The target is a YlbF family regulator from Alkalispirochaeta.

Target sequence: MTQELQQATEDLARALEQEELVREYQDASREFQENRELLTLRQEYTRLAQALHNKQIDGTLTQEDITGIRSLQSEMQNHPAMKSFLEVREKTVELLSATTHSISQVVGFDFSATAAPPSSCCG

Starting nanobody, numbered sequentially along the chain: QVQLQESGGGLVQAGGSLRLSCAASGSTYSIIYMGWYRQAPGKEREFVAGIKSDGSTKYADSVKGRFTISRDNDTVYLQMNSLKPEDTAVYYCAAWALFPGLGGLMFFYWGQGTQVTVSS

This is the structural model for those sequences.
């Protein structure tokens, strides 16, 4: 990486760090990760989600299963720490998408898609 | 939040065909599985067909050979041929989505359904 590109990258990072929204994201992310009640809900949800995903793949998912996972998902998503994090995340993604779109317009290709490592999620 | 919108339902005579569509929309997400379920009056919701992000598919035995699931980005389709009266149901689209930055949590979403009625 050239010295000029490295300096410009550091300047961009510094500017992003000063955005109020980025600081809100950092705080909400920490609360999301450290809240003990939410950790318990996430563990319960993760076990159920994995089991029901397997049942969906097997074709054995039932109406009772769907009702159960939707209820627990709603409880988790409405937890104050989760709700706060999801709201701030949505705004932060919008900011970062606008930033990468501006870069893409200048360089002439999809910057974020090209930089992303190829990924196939576990299934 | 991911939102699912089904379309393409309706009334058709036995032996006929319908094509259902389900479009997923929302903020940043990665749809890892999409599928169709159906619920006939007085019965429990049952699996019909599913498609993973890698394109692999699975079908319920009762529809195998008659129904074809396909996917184009975040839209899933269900081609239903040789329809029978027992295929009459509300058809629901469902999806599992990953949201980056949430520790890899999979969220489950489903739509409001579309009515398919097969008359004899």
């Amino acid at each position: 990486m050239t010295q000029e590109l490295q300096q410009a990258t550091e300047d961009l990072a510094r500017a992003l760090e000063q955005e109020e929204l980025v600081r809100e994201y950092q705080d909400a992310s920490r609360e999301f990760q450290e809240n003990r009640e939410l950790l318990t809900l996430r563990q319960e949800y993760t076990r159920l989600a994995q089991a029901l995903h397997n049942k969906q793949i097997d074709g054995t998912l039932t109406q009772e299963d769907i009702t159960g996972i939707r209820s627990l998902q709603s409880e988790m998503q409405n937890h104050p720490a989760m709700k706060s994090f999801l709201e701030v995340r949505e705004k932060t993604v919008e900011l970062l998408s606008a930033t990468t779109h501006s870069i893409s317009q200048v360089v002439g290709f999809d910057f974020s898609a090209t930089a992303a490592p190829p990924s196939s999620c576990c299934g | 939040q991911v939102q699912l919108q089904e379309s393409g339902g309706g009334l058709v005579q036995a032996g006929g065909s319908l094509r259902l569509s389900c479009a997923a929309s929302g903020s940043t997400y990665s749809i890892i599985y999409m599928g169709w379920y159906r619920q006939a009056p007085g019965k429990e919701r049952e699996f019909v067909a599913g498609i993973k992000s890698d394109g692999s598919t699975k079908y319920a035995d009762s529809v195998k050979g008659r129904f074809t699931i396909s996917r184009d980005n975040d839209t899933v389709y269900l081609q239903m041929n040789s329809l029978k009266p027992e295929d009459t149901a509300v058809y629901y689209c469902a999806a599992w989505a990953l949201f980056p930055g949430l520790g890899g949590l999979m969220f489950f979403y489903w739509g409001q359904g579309t009515q398919v009625t097969v008359s004899s």

All structures and binding outcomes here come from computation, and none has been measured.

Is G101D a good or bad idea for predicted binding? The binder's G101, in CDR3, only grazes target F85.

Result: A good idea, with predicted affinity rising. D101 forms a salt bridge with target R89, and this pairing of opposite charges probably outweighs two backbone hydrogen bonds lost elsewhere. The mutant becomes the reference.

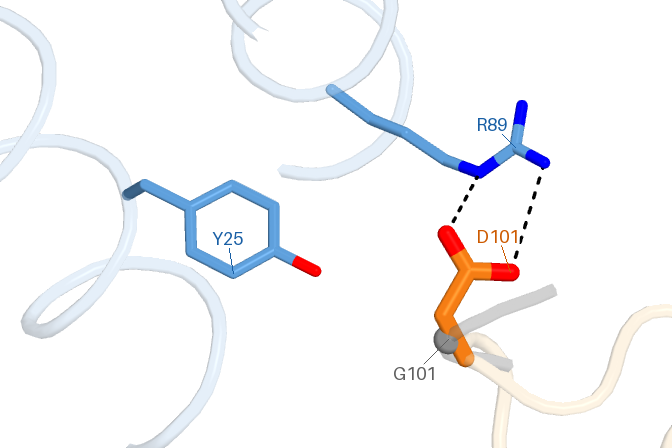
G101D beside target Y25 and R89, with the old side chain gray, the new one orange and target residues blue. These views use one predicted model apiece and draw its polar contacts as dashes; only those that persist from model to model count as bonds in the text.

Is the S27P, L102A, F107Q mutant predicted to be the better binder? In CDR1, S27 skims target R89 and V93. In CDR3, L102 rests against target F85, L86 and R89, and F107 against Y45, Q73, M76 and Q77.

Result: No, predicted far worse, so the reference stays. P27 meets target V93, A102 touches only F32, and Q107 just hydrogen-bonds to Q77. Removing two large hydrophobic side chains likely costs buried surface, though no replacement is isolated.

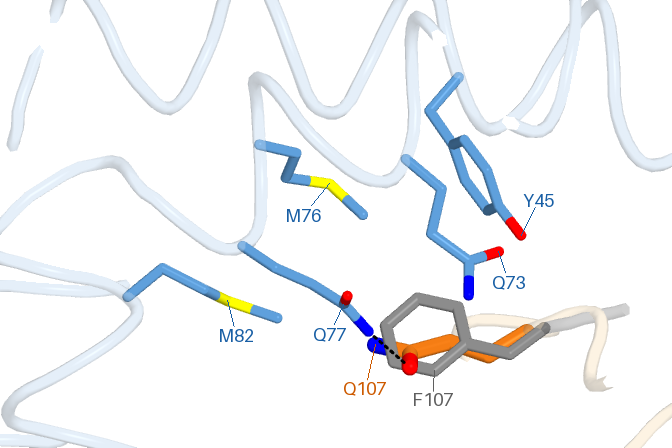
F107Q with target Y45, Q73, M76, Q77 and M82.

Does F99E give better computed affinity than the reference has? The CDR3 residue F99 lies against target R89.

Result: No, much poorer predicted affinity, and it is dropped. E99 finds no lasting contact, and binder T28 loses its backbone hydrogen bond to R89. Despite the arginine's positive charge, this position seems to need nonpolar packing.

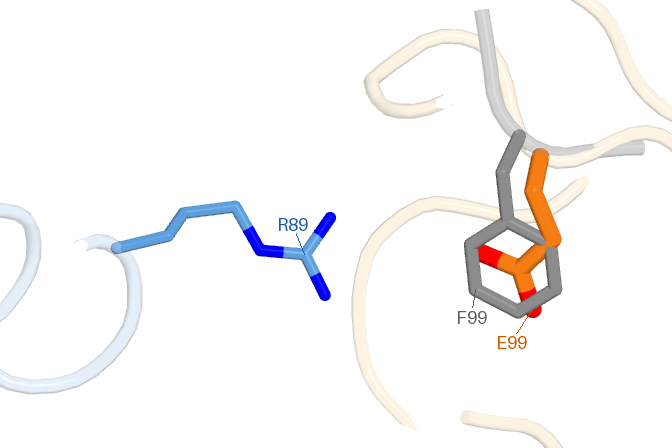
F99E with target R89.

Is the S27Y, Y33S, L105Q mutant expected to be a tighter or looser binder than the reference? S27 has little contact. Y33, in CDR1, leans on target H53, Q56 and I57 and hydrogen-bonds to the Q56 backbone, while L105, in CDR3, touches target F32 and M76.

Result: Neither; computed affinity about matches the reference, which stays. Y27 reaches target V93, S33 hydrogen-bonds to H53 and Q56, and Q105 bonds to R42 while still touching M76. New polar contacts may offset lost packing.

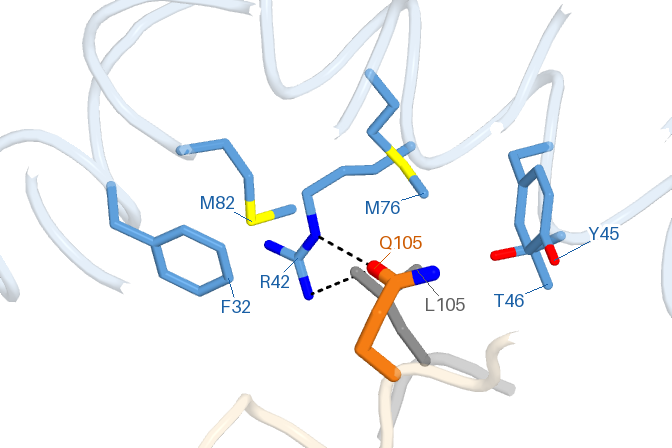
L105Q with target F32, R42, Y45, T46, M76 and M82.

Are S27P, A94G and L105Y together a good or bad idea? S27 sits lightly by target R89 and V93, A94 at the base of CDR3 brushes Q56, and L105 contacts F32 and M76.

Result: A bad idea; predicted binding drops sharply, and none is kept. P27 and G94 hold no stable contact, while Y105 meets target F32, R42 and T46 and hydrogen-bonds to R42. Proline and glycine may disturb the loops, since binder T28 and F107 each lose a contact.

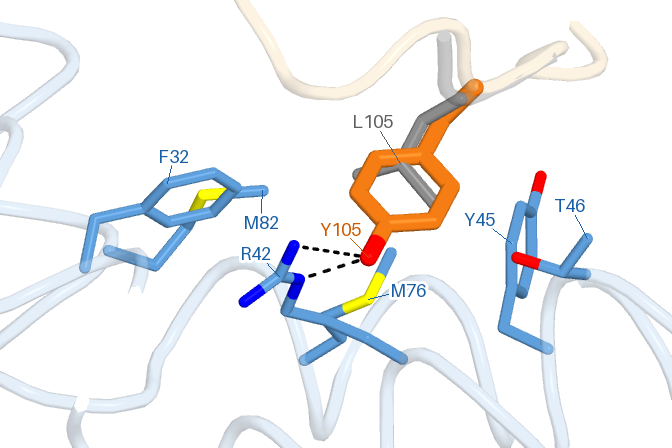
L105Y with target F32, R42, Y45, T46, M76 and M82.

Is the D101T mutant predicted to bind better? D101 presses against target R89 and forms a salt bridge with it.

Result: No, predicted worse, so D101 stays. T101 still hydrogen-bonds to R89, but binder F99 no longer packs there. A neutral hydroxyl appears to be a poor substitute for the negative charge.

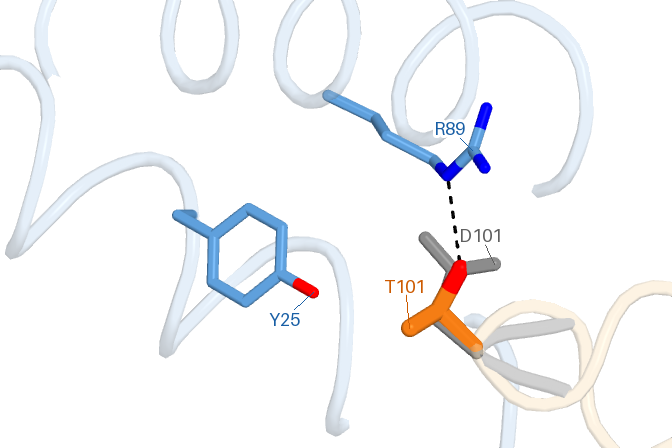
D101T with target Y25 and R89.

Do T28G, K52E and F99L improve on the reference's predicted affinity? The backbone of T28, in CDR1, bonds to target R89. K52, in CDR2, touches target I57, and F99 lies on R89.

Result: Yes, better modelled affinity, making this the reference. All three new residues preserve those contacts, so position 99 evidently need not be aromatic. Neighbouring packing shifts, but the contacts neither explain the gain nor single out a replacement.

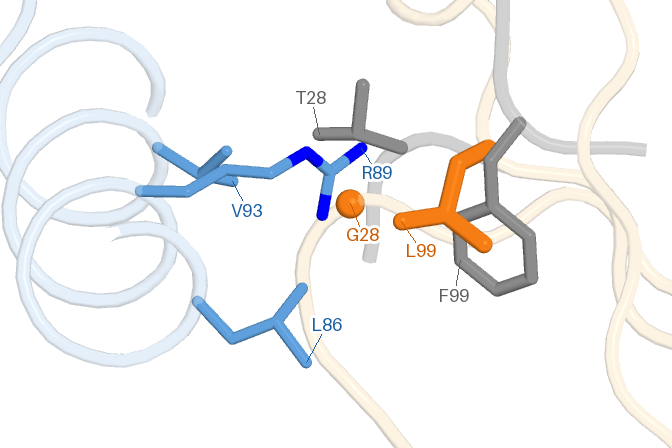
T28G and F99L with target L86, R89 and V93.

Is the E52L, M106W, F107Y mutant predicted to bind more tightly or more loosely? E52 touches target I57. M106, in CDR3, contacts target A49, Q50 and H53 and bonds through its backbone to Y45. F107 spans Y45, Q73, M76, Q77 and L86.

Result: Predicted much looser, and it is set aside. L52 keeps I57, but W106 loses A49 and Q50, and Y107 retains only Y45 and Q73. The bulkier residues may fit poorly against these target helices.

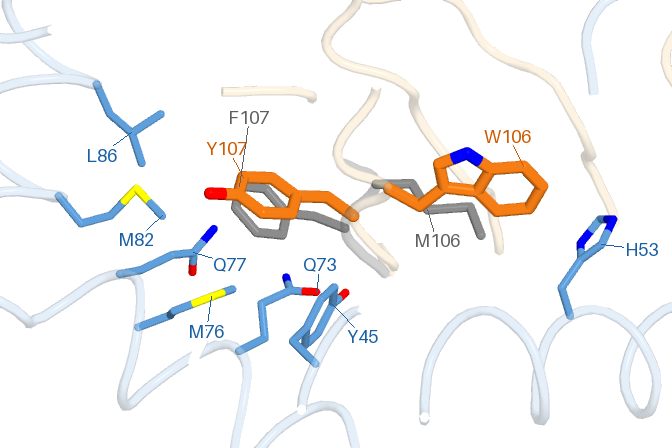
F107Y and M106W with target Y45, H53, Q73, M76, Q77, M82 and L86.

Is combining Y29M, K58W and L102F a good or bad idea? Y29, in CDR1, grazes target L86 and R89. K58, in CDR2, rests on target I57, and L102 on F32 and F85.

Result: A bad idea, as predicted binding falls, and the reference stands. M29 has no persistent contact, W58 keeps I57 while binder E52 loses it, and F102 adds target Q33. These modest changes leave the cause unclear.

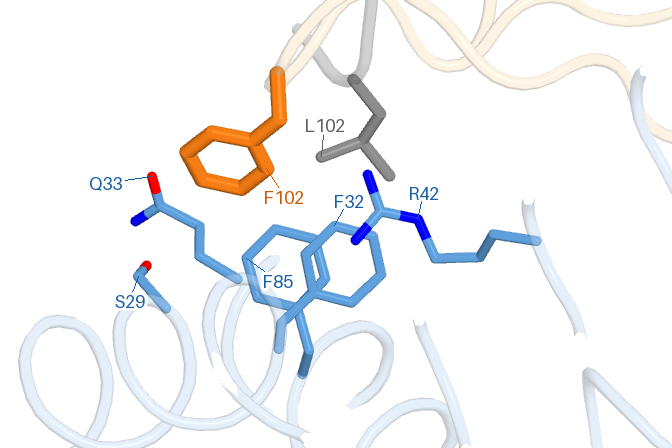
L102F with target S29, F32, Q33, R42 and F85.

Is the S27F, G28A, Y29P mutant predicted to be the better binder? S27 is at the edge of target R89, V93 and E94, G28 bonds to R89 through its backbone, and Y29 skims L86 and R89.

Result: No, predicted far worse, and it is discarded. F27 gains packing on target V93, but A28 loses the hydrogen bond and P29 makes no lasting contact. A less flexible CDR1 may struggle to place its backbone beside R89.

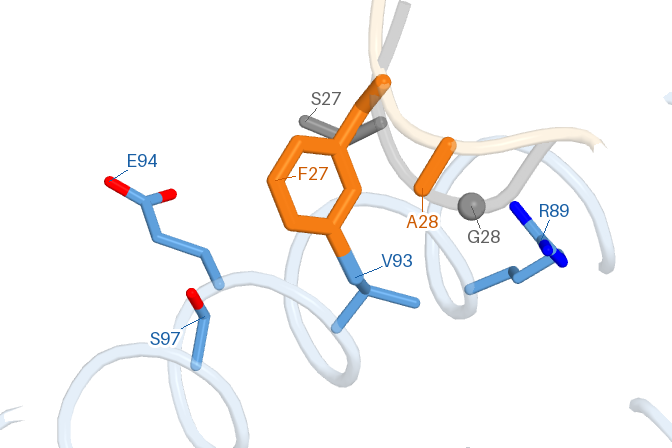
S27F and G28A with target R89, V93, E94 and S97.

Do G28P, K58I and Y109F give better modelled affinity than the reference? G28 hydrogen-bonds to target R89, K58 touches I57, and Y109, in CDR3, brushes Q73 and Q77.

Result: No, far poorer computed affinity, so none carries forward. P28 trades the R89 bond for packing on target V93, I58 adds D58, and F109 has no stable contact. The lost bond may contribute, as may binder F107 leaving target Y45.

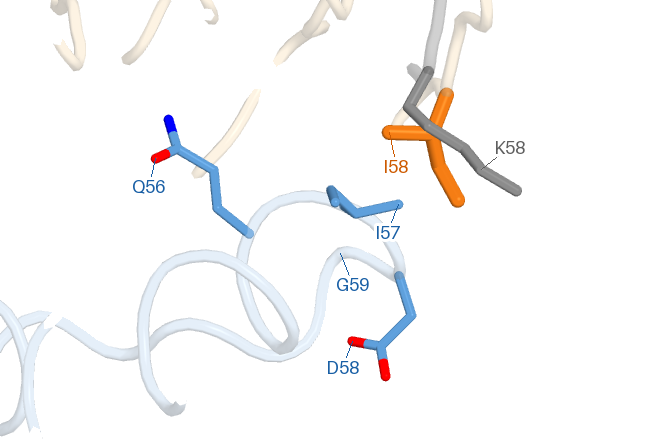
K58I with target Q56, I57, D58 and G59.

Is the Y29W, L99T, F107Y mutant expected to be tighter or looser than the reference? Y29 lightly meets target L86 and R89, L99 lies along R89, and F107 covers Y45, Q73, M76, Q77 and L86.

Result: Predicted much looser, leaving the reference in place. W29 only grazes R89, T99 touches it and adds a hydrogen bond, and Y107 keeps just Q73 and M76. Tyrosine again narrows the packing at 107, suggesting its hydroxyl is unwelcome, though the other replacements may share the blame.

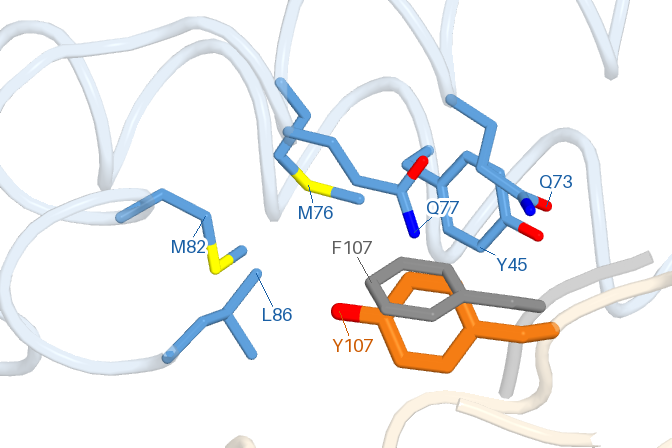
F107Y with target Y45, Q73, M76, Q77, M82 and L86.

Are A94T, D101E and Y109S a good or bad idea? A94 has no regular contact, D101 pairs with target R89, and Y109 skims Q73 and Q77.

Result: A bad idea; modelled binding drops, and they are not kept. T94 hydrogen-bonds to target Q56 while binder Y37 loses its own bond there. E101 preserves the salt bridge, and S109 has no lasting contact. With F107 also leaving target Y45, retaining the charge is apparently not enough.

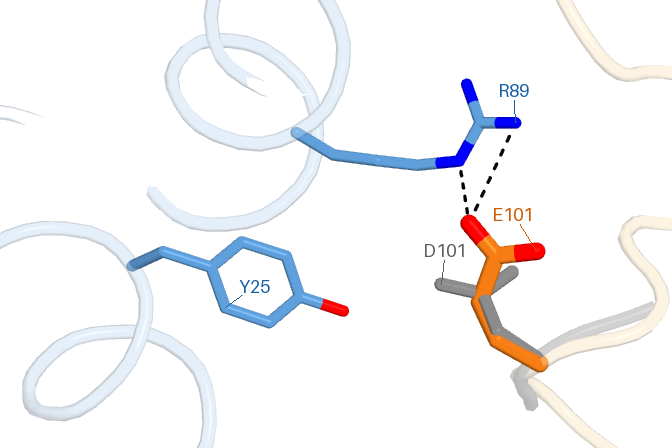
D101E with target Y25 and R89.

Is the G28Q, Y29I, L105E mutant predicted to bind better? G28 bonds to target R89, Y29 grazes L86 and R89, and L105 now rests on Y45.

Result: No, predicted far worse, so the reference holds. Q28 keeps the backbone bond, I29 has no stable contact, and E105 swaps its packing for a salt bridge with target R42. A charge beside this largely nonpolar patch may be costly, but the CDR1 replacements could matter too.

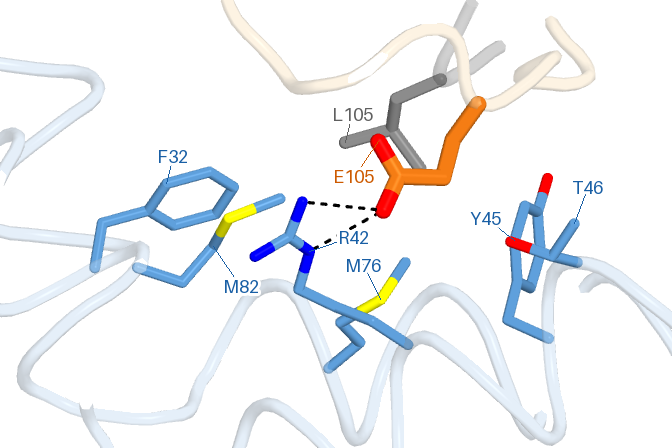
L105E with target F32, R42, Y45, T46, M76 and M82.

Does F108L give better computed affinity than the reference has? F108, in CDR3, hydrogen-bonds to target Q73 through its backbone.

Result: No, about equal predicted affinity, and F108 stays. L108 makes the same bond, although binder Y37 loses its bond to target Q56. A backbone contact can survive a change of side chain, which probably explains the tolerance.

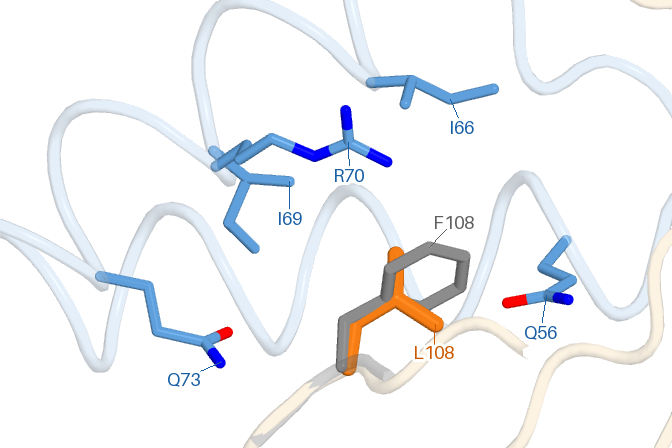
F108L with target Q56, I66, I69, R70 and Q73.

Is the S27K, Y33T, L102M mutant expected to be tighter or looser than the reference? S27 skims target R89, V93 and E94, Y33 leans on Q56, and L102 sits against F32 and F85.

Result: Predicted tighter, and it becomes the reference. K27 remains peripheral, T33 keeps Q56 and adds a hydrogen bond to target H53, and M102 extends its packing to M82. The new bond and methionine's flexible reach may both help, but neither is tested alone.

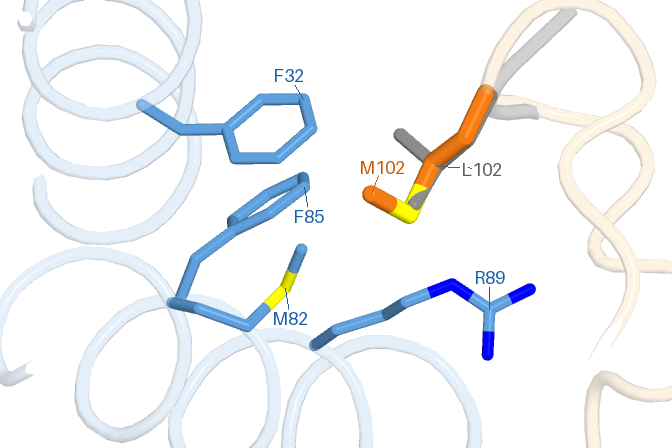
L102M with target F32, M82, F85 and R89.

This mutant is the best overall, predicted to bind far better than the start, with a confidently modelled interface. It carries S27K, T28G, Y33T, K52E, F99L, G101D and L102M.

Final sequence: QVQLQESGGGLVQAGGSLRLSCAASGKGYSIITMGWYRQAPGKEREFVAGIESDGSTKYADSVKGRFTISRDNDTVYLQMNSLKPEDTAVYYCAAWALLPDMGGLMFFYWGQGTQVTVSS

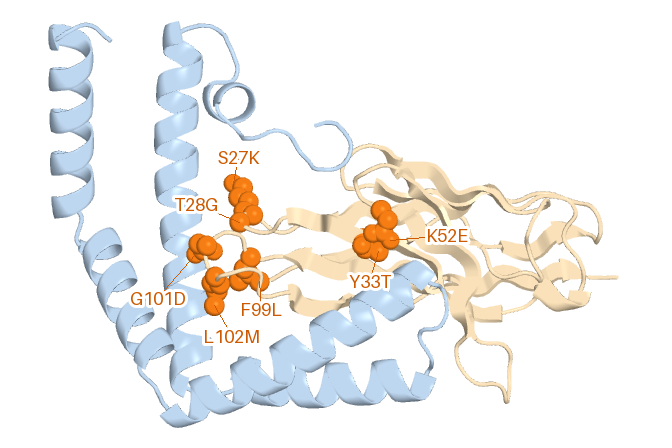
The final complex, with the target pale blue, the binder pale orange and side chains that differ from the start as orange spheres.

What does this target want from a binder? The predictions favor surrounding target R89 with aspartate at binder position 101, a nonpolar leucine or phenylalanine at 99, and a backbone hydrogen bond from 28, glycine in the best design. Single replacements support the roles of 99 and 101.

They also favor a hydrophobic CDR3 against the target's helices: M102 on F32, M82 and F85, L105 on Y45 and M76, M106 and W96 on A49 and H53, and F107 across Y45, Q73, M76, Q77 and L86. Position 108 accepts phenylalanine or leucine, and a small hydroxyl side chain at 33 can bond to target H53. In the framework, Y37 holds target Q56, and W110 rests on I66 and R70.

The predictions argue against glutamate at 99 and threonine at 101. With less certainty, because these come in combinations, they disfavor proline at 27 to 29, replacing Y29 or F107, alanine at 102, tyrosine or glutamate at 105, and tryptophan at 106. A new hydrogen bond or salt bridge is no assurance of better predicted binding when existing packing is lost.